Q: How can an antibody grip a surface where charged side chains lie among hydrophobic ones, so that covering the oily patches risks stripping water from the charges? That is the problem on this Spx/MgsR family transcriptional regulator from Helicobacter.

The target sequence: MKKCAKIYGIRNCGSVQKALKFLELANVRYDFIDFKLNPPSQADITRWCEIFGIESLLNSKGMTYKKLGLGKQNLNLEDKLKQIEQHPTLIKRPIIEIYETLDTKQPKEFLIGFDETKYKATFSDS

The starting antibody Fv: VH: EVQLQQSGAELVKPGSSVKISCKTSGDSNLSYPMNWVKQSHGKSLEWIGNINFFTGETRYNQKFKGKATLTVDKSSSTAYIQLNSLTSEDSAVYYCARRSRNSDYFRPYSFTYWGQGTTLTVSS VL: DIVMTQSPASLSASVGDTVTITCRASEFFKNNLTWYQQKQGGSPQLLVYAASKLADAVPSRFSGSGSGTQFSLKINRLQPEDFGTYYCQHGDYYGAAFGGGTKLEIK

Predicted structure:
């Protein structure tokens, strides 16, 4: 049985499109979750922050980060989390949660951004 | 640089409760959960659970549900474990432990920082 | 819950020997495997993460390997400072499990 995935992001983002293309060519079943239509919960943000770290989670090169001027504000962790809750487009994308099977209720593996070498290692049968 | 400082050794009677503290210094970034680990004399390490400083959300090893209660005081950067209904089987060294800030994807589940340990002796 | 079975429980070896400690998992996982060294009177110290990656300042005579359900820690050219107890650990977002430990004594 192949792994299944939830992929979070914004569909017209270049990294998300590369990830979706990879998943489709690899025949990985997935659900796409749009950050703008289905903003992540505080629990989602906390989980990802624990796994990836706050600096990896923030899309510091993105338009929202620049428009809000966050690089100039010397935000502490609490302020960064508040900004992410208010502006989900601050989240680096895609985020992928990986399940062992269709019936698995809890994800076992997690990815952030698109990295073809890591995707090959994660989704290969070997 | 990151330091985890635990409260001192405890000698207590069976049936009582104890609260052990773990204060974090050297890193103002408290996004990572604090983990608690039990080491019985002559035995392996056992993961008890962890707690998120900002949400108070906890995860417990099923073995320790009802025995251990994890709490935090965010303002003092201190995590706590309370152990209830103590028996001699609870006598052990208790550690707090935490991951590093390192962004290596595989490192989040390894504990880089450990407290010095707190010896709990439950004596009848 | 994942059970980590570590062997041998104790090991006696001479300075200069090569030793191997093994850890077997009750469930398959790729490489969420950590090795710790604990010296008498001290806390555990991170030695290897991700099954095979050395933590900072760990000598290259230590190496980790394995995936799935079988993992090993190898110590080449054993030194007097290597004695102590070694633990493997599986970890993920949901928790952690430790092996039973291997006490390494230097002759």
């Amino acid at each position: 049985m192949k792994k299944c995935a939830k992929i979070y992001g914004i569909r017209n983002c270049g990294s998300v499109q590369k990830a979706l293309k990879f998943l489709e060519l690899a025949n990985v079943r997935y659900d796409f979750i749009d950050f703008k239509l289905n903003p992540p919960s505080q629990a989602d943000i906390t989980r990802w922050c624990e796994i990836f770290g706050i600096e990896s989670l923030l899309n510091s090169k993105g338009m929202t980060y620049k428009k809000l001027g966050l690089g100039k504000q010397n935000l502490n962790l609490e302020d960064k989390l508040k900004q992410i809750e208010q502006h989900p487009t601050l989240i680096k994308r895609p985020i992928i949660e990986i399940y062992e099977t269709l019936d698995t209720k809890q994800p076992k593996e997690f990815l952030i951004g698109f990295d073809e070498t890591k995707y090959k290692a994660t989704f290969s049968d070997s | 640089e990151v330091q985890l400082q635990q409260s001192g050794a405890e000698l207590v009677k069976p049936g009582s409760s104890v609260k052990i503290s773990c204060k974090t210094s050297g890193d103002s970034n408290l996004s990572y959960p604090m983990n608690w680990v039990k080491q019985s004399h002559g035995k392996s390490l056992e993961w008890i659970g962890n707690i998120n400083f900002f949400t108070g959300e906890t995860r417990y090893n099923q073995k320790f549900k009802g025995k251990a209660t994890l709490t935090v005081d965010k303002s003092s950067s201190t995590a706590y474990i309370q152990l209830n209904s103590l028996t001699s089987e609870d006598s052990a060294v208790y550690y707090c432990a935490r991951r590093s800030r390192n962004s290596d994807y595989f490192r989040p589940y390894s504990f880089t920082y450990w407290g010095q340990g707190t010896t709990l002796t439950v004596s009848s | 819950d994942i059970v980590m079975t570590q062997s041998p429980a104790s090991l006696s070896a001479s300075v200069g020997d090569t030793v191997t400690i093994t850890c077997r998992a009750s469930e398959f996982f790729k490489n969420n495997l950590t090795w710790y060294q604990q010296k008498q009177g001290g806390s555990p110290q991170l030695l290897v993460y991700a099954a095979s990656k050395l933590a900072d300042a760990v000598p290259s005579r230590f190496s980790g390997s394995g995936s799935g359900t079988q993992f090993s820690l190898k110590i080449n050219r054993l030194q007097p400072e290597d004695f102590g107890t070694y633990y493997c650990q599986h970890g993920d977002y949901y928790g952690a499990a430790f092996g039973g430990g291997t006490k390494l004594e230097i002759k």

A: Buried charges generally need polar partners, and hydrophobic patches need a close fit. All structures and outcomes here are computed, so experiments might show something different. HC and LC mark the binder's heavy and light chain residues, and unmarked residues are the target's. Numbering is sequential along each chain.

Q: LC Tyr94 rests against Gln106 and Pro107 and hydrogen-bonds to the Pro107 backbone. Does LC Tyr94→Pro hurt binding?

A: Yes, predicted binding suffers greatly, and no reliable bound arrangement emerges. Proline removes the phenol ring and constrains the backbone, either of which could unseat the loop. The starting design remains the incumbent, the best so far.

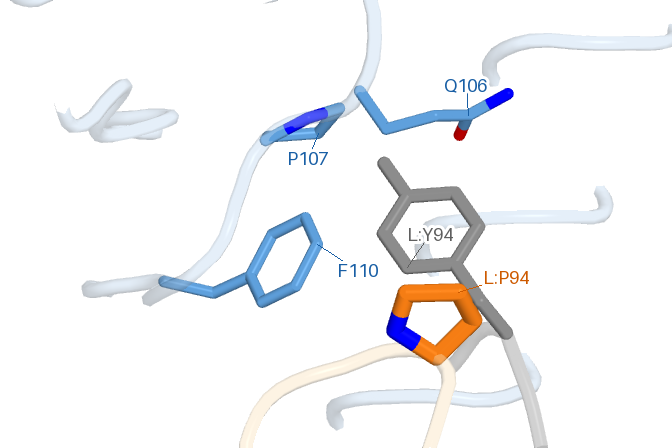
LC Tyr94→Pro near Gln106, Pro107 and Phe110, with the old side chain gray, the new one orange and target residues blue. Only one of the repeated predictions is pictured each time, with dashes for its possible hydrogen bonds; the text goes by what most predictions agree on, which may be fewer bonds.

Q: HC Asn52 hydrogen-bonds to Glu50. What would you anticipate from HC Asn52→Ser?

A: A predicted decline, so asparagine stays. Serine still bonds to Glu50, though its shorter reach may give poorer geometry.

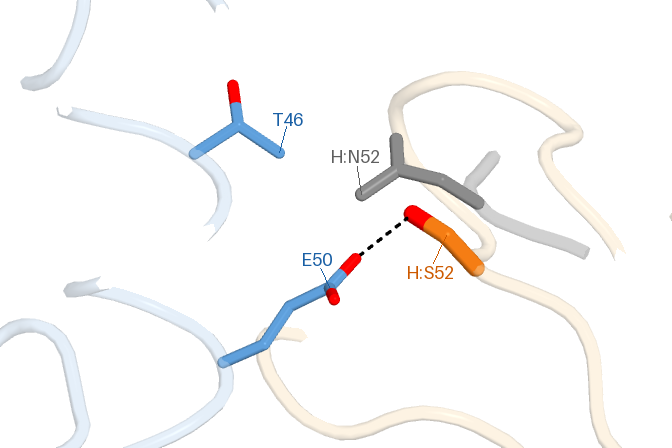
HC Asn52→Ser beside Thr46 and Glu50.

Q: HC Leu30 just grazes Leu77. Which binds more tightly, the HC Leu30→Met variant or the incumbent?

A: Neither; they are predicted to be about equivalent, and leucine stays. Methionine makes the same glancing contact, probably too marginal to matter.

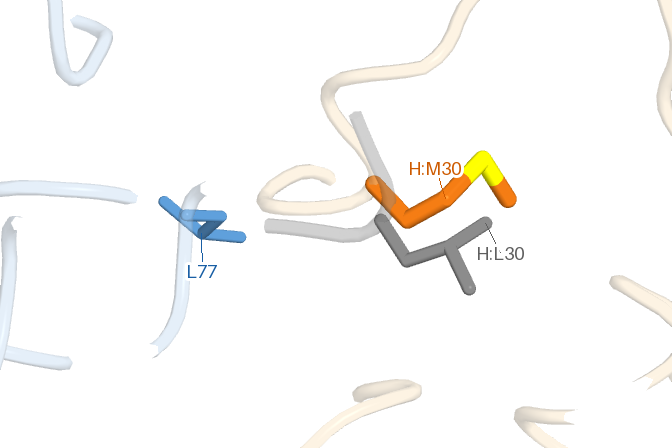
HC Leu30→Met beside Leu77.

Q: HC Phe54 lies against Leu77, Glu78 and Leu81. True or false: HC Phe54→Leu weakens binding.

A: False; it is predicted to bind more tightly and becomes the incumbent. Leucine keeps the contacts with Glu78 and Leu81, while framework residue HC Lys74 gains a salt bridge to Glu78. The smaller hydrophobic side chain may let those charges approach.

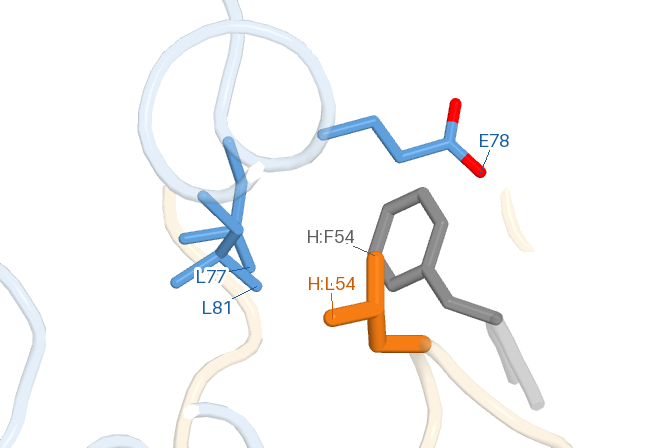
HC Phe54→Leu with Leu77, Glu78 and Leu81.

Q: HC Pro33 sits against Glu50. Is binding stronger or weaker with HC Pro33→Asn?

A: Far weaker in the prediction, so proline stays. The complex is too uncertain to assign contacts, but the rigid ring plausibly holds this loop in shape beside Glu50.

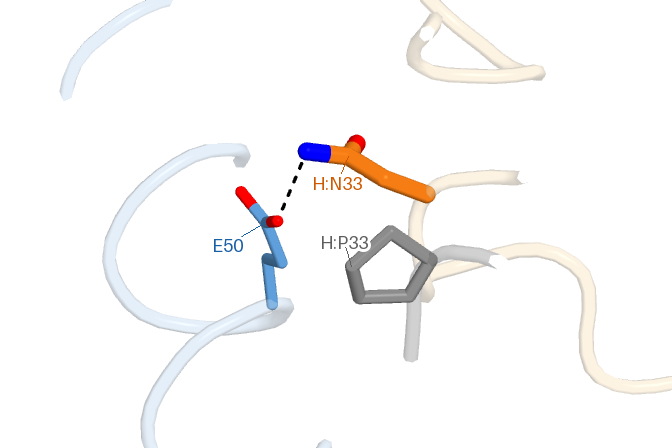
HC Pro33→Asn beside Glu50.

Q: HC Tyr32 covers Gly53. Is HC Tyr32→Phe a gain, a loss or neutral?

A: Neutral, as computed, and the incumbent stands. Phenylalanine touches both Phe52 and Gly53, and the hydroxyl appears dispensable.

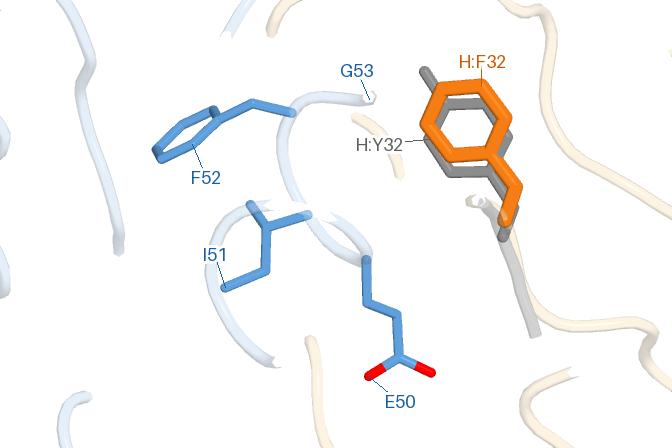
HC Tyr32→Phe with Glu50, Ile51, Phe52 and Gly53.

Q: Back to HC Leu30 and its faint contact with Leu77. Does HC Leu30→Arg hurt?

A: No, predicted binding is essentially unchanged, and leucine is retained. Arginine also only brushes Leu77. The position probably has enough exposure to water to tolerate a charge.

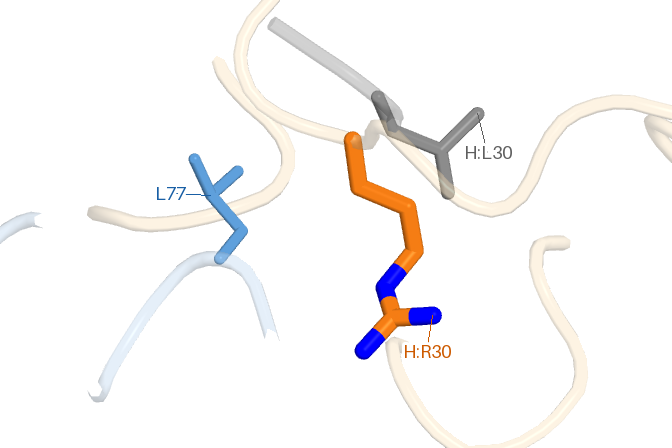
HC Leu30→Arg beside Leu77.

Q: This step combines HC Ser31→Ala, HC Pro33→Ile and LC Tyr94→Trp. The serine skims Cys49, Glu50, Gly53, Ile54 and Leu77, the proline meets Glu50, and the tyrosine holds Gln106 and Pro107. What would you expect?

A: A large predicted decline, with no dependable placement on the target, so none is kept. Substitutions at HC Pro33 and LC Tyr94 are damaging in earlier steps, making both suspects, but the blame cannot be apportioned.

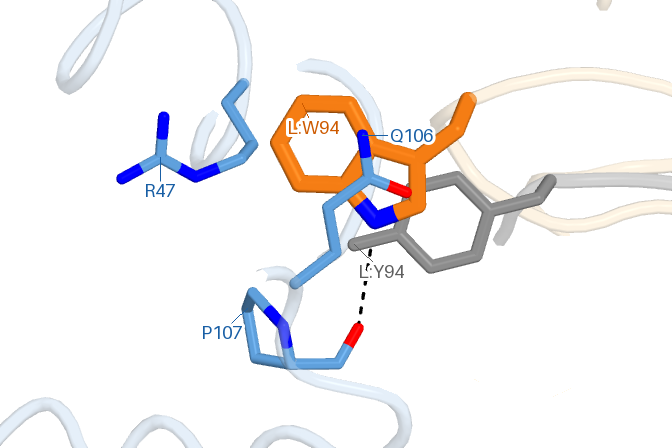
LC Tyr94→Trp with Arg47, Gln106 and Pro107.

Q: Now take HC Ser31→Tyr, HC Arg107→Leu and LC Lys30→Asn together. The serine has those light contacts, and the arginine has no steady ones. The lysine, near the like-charged Lys3, touches Ala121 and hydrogen-bonds to its backbone. Does the variant or the incumbent bind more tightly?

A: The incumbent, by a wide predicted margin, so it stays. The binder shifts: HC Tyr31 meets Leu77, LC Asn30 meets Glu109, and HC Asn52 presses against Glu50, while HC Leu107 has no lasting contact. Added bulk, a lost hydrogen bond or the removal of positive charges could each contribute.

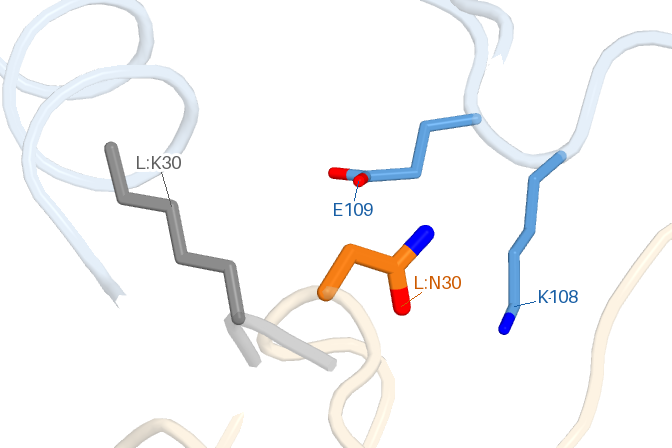
LC Lys30→Asn near Lys108 and Glu109, with the old binder laid onto the new pose.

Q: HC Tyr32 still covers Gly53. True or false: the HC Tyr32→Leu variant binds less tightly.

A: True, far less tightly by prediction, and it is dropped. Leucine only grazes Glu50. Since phenylalanine is tolerated, a flat aromatic ring seems to matter, perhaps because it can lie close over glycine.

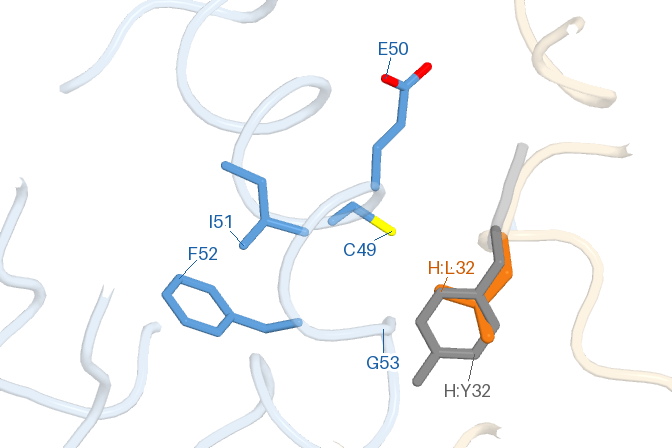
HC Tyr32→Leu beside the target stretch from Cys49 to Gly53.

Q: Consider HC Tyr32→Phe with HC Ser103→Tyr and HC Tyr105→Phe. In the incumbent, the first position contacts Gly53 and the others have no steady partner. Stronger or weaker?

A: Stronger, as modelled, and all three enter the incumbent. HC Phe32 covers Phe52 and Gly53, HC Tyr103 reaches Ile51, Phe52 and Ile112, and HC Phe105 lies against Leu111 and Lys118. HC Tyr32→Phe is neutral alone, so the other two rings probably help by covering hydrophobic surface, though neither substitution is tested separately.

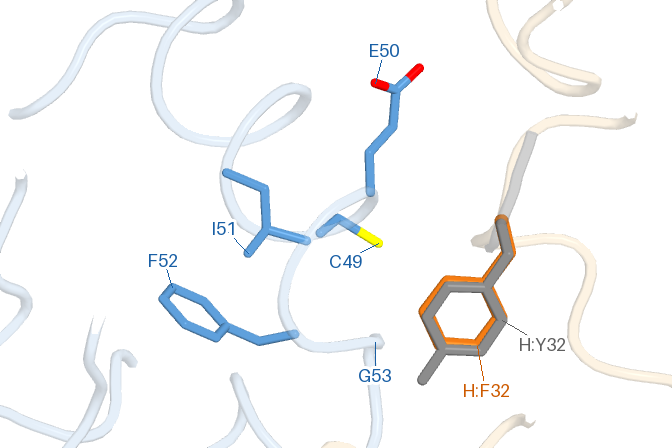
HC Tyr32→Phe beside the target stretch from Cys49 to Gly53.

Q: HC Tyr109 lightly brushes Phe110. Would you label HC Tyr109→Phe a gain, a loss or neutral?

A: A predicted gain, and it is carried forward. The new ring has no stable target contact. Elsewhere, LC Tyr93 gains contact with Glu50, and HC Tyr103 loses Ile51. Removing the hydroxyl may let the loops resettle, but the contacts give no clear explanation.

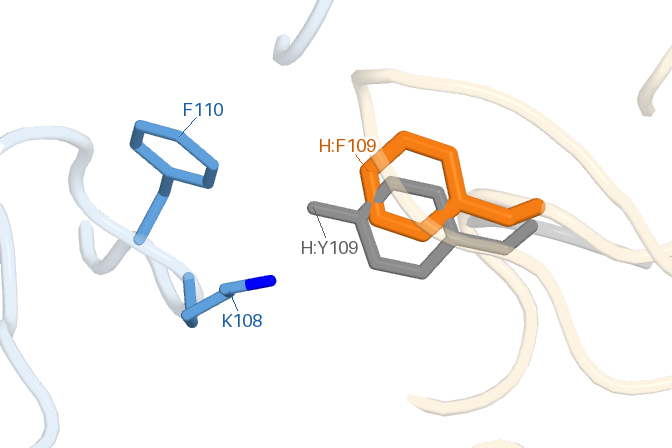
HC Tyr109→Phe near Lys108 and Phe110.

Q: HC Pro108 makes no steady contact with the target. Does HC Pro108→Ala hurt?

A: Yes, predicted binding falls sharply, so proline stays. Alanine grazes Ile51, HC Tyr103 meets Glu55, and LC Asp92 forms a salt bridge with Lys108. These additions do not explain a loss; proline may be bracing the HC CDR3 loop.

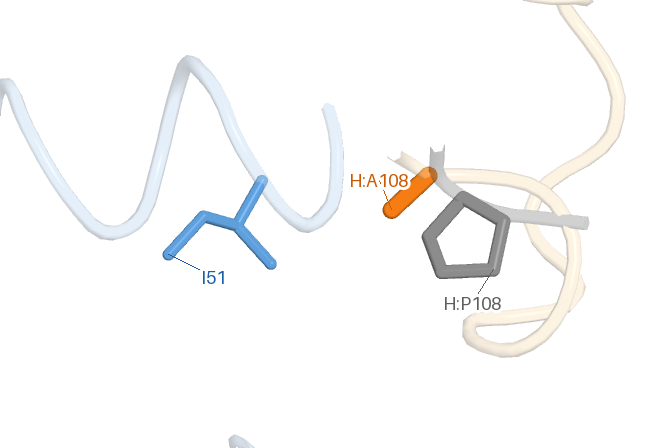
HC Pro108→Ala beside Ile51.

Q: LC Phe29 also lacks a steady target partner. What do you anticipate from LC Phe29→Ile?

A: A predicted improvement, giving a new incumbent. Isoleucine has no lasting contact either, but HC Arg99 gains a hydrogen bond to the Glu50 backbone, and LC Asp92 a salt bridge to Lys108. The effect is probably indirect, through packing within the antibody.

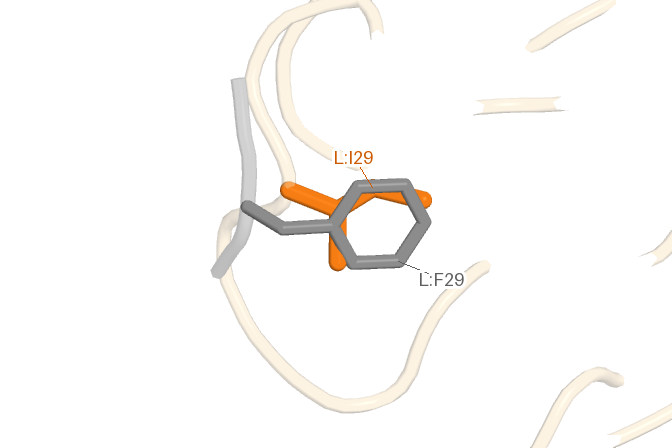
LC Phe29→Ile, with no target residue close enough to be drawn.

Q: LC Lys30 now sits near Lys3, forms a salt bridge with Glu109 and hydrogen-bonds to the backbones of Ala121 and Thr122. Which binds more tightly, LC Lys30→Glu or the incumbent?

A: The incumbent is predicted to, so lysine stays. Glutamate pairs with Lys3 but faces the negative Glu109 and cannot donate those hydrogen bonds. HC Ser31 also loses its contact with Gly53, and HC Arg99 its bond to the Glu50 backbone. The reversal apparently costs more than it returns.

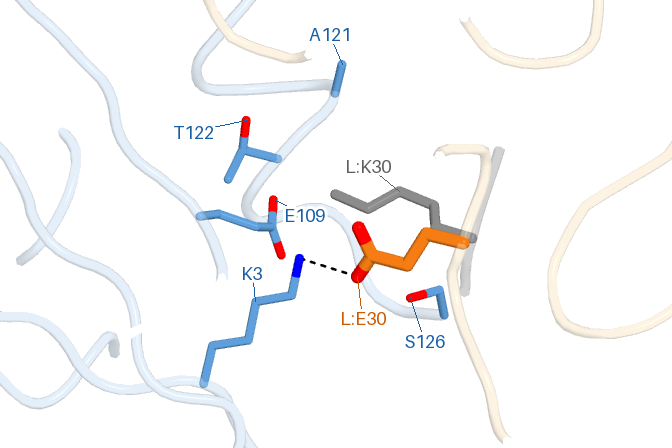
LC Lys30→Glu with Lys3, Glu109, Ala121 and Thr122.

Q: Which design comes out best overall?

A: The one carrying HC Tyr32→Phe, HC Phe54→Leu, HC Ser103→Tyr, HC Tyr105→Phe, HC Tyr109→Phe and LC Phe29→Ile. It is predicted to bind far better than the start, with a confidently modelled interface.

Its sequence: VH: EVQLQQSGAELVKPGSSVKISCKTSGDSNLSFPMNWVKQSHGKSLEWIGNINFLTGETRYNQKFKGKATLTVDKSSSTAYIQLNSLTSEDSAVYYCARRSRNYDFFRPFSFTYWGQGTTLTVSS VL: DIVMTQSPASLSASVGDTVTITCRASEFIKNNLTWYQQKQGGSPQLLVYAASKLADAVPSRFSGSGSGTQFSLKINRLQPEDFGTYYCQHGDYYGAAFGGGTKLEIK

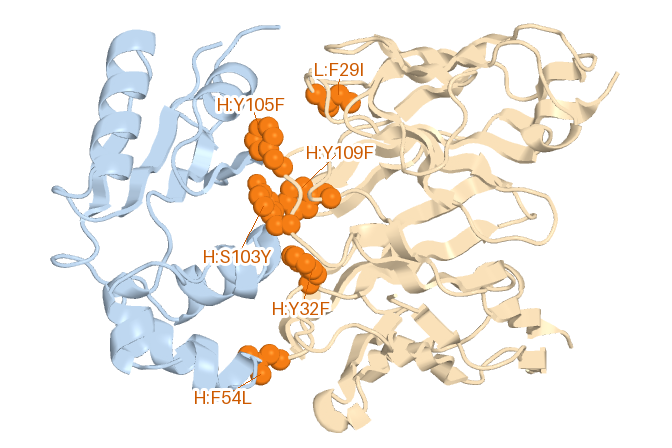
The final complex, with the target pale blue, the binder pale orange and side chains that differ from the start as orange spheres.

Q: What does this target want from a binder?

A: The predictions favor surrounding Glu50 with polar partners: a salt bridge from HC Arg59, hydrogen bonds from HC Asn52 and LC Tyr93, and a bond to its backbone from HC Arg99. Other charges pair up too, HC Lys74 with Glu78, LC Asp92 with Lys108 and LC Lys30 with Glu109.

For packing, they favor an aromatic ring at HC position 32 over Gly53, leucine at HC position 54 beside Leu77 and Glu78, and LC Tyr94 against Gln106 and Pro107. Aromatic HC Tyr103 and HC Phe105, favored as part of a combination, cover Phe52 and Leu111. Away from direct contact, they prefer the nonpolar HC Phe109 and LC Ile29, while HC position 30 is indifferent to the substitutions tried.

They disfavor replacing HC Pro33 or HC Pro108, shortening HC Asn52, losing the ring at HC position 32, putting proline at LC position 94 and reversing the charge of LC Lys30.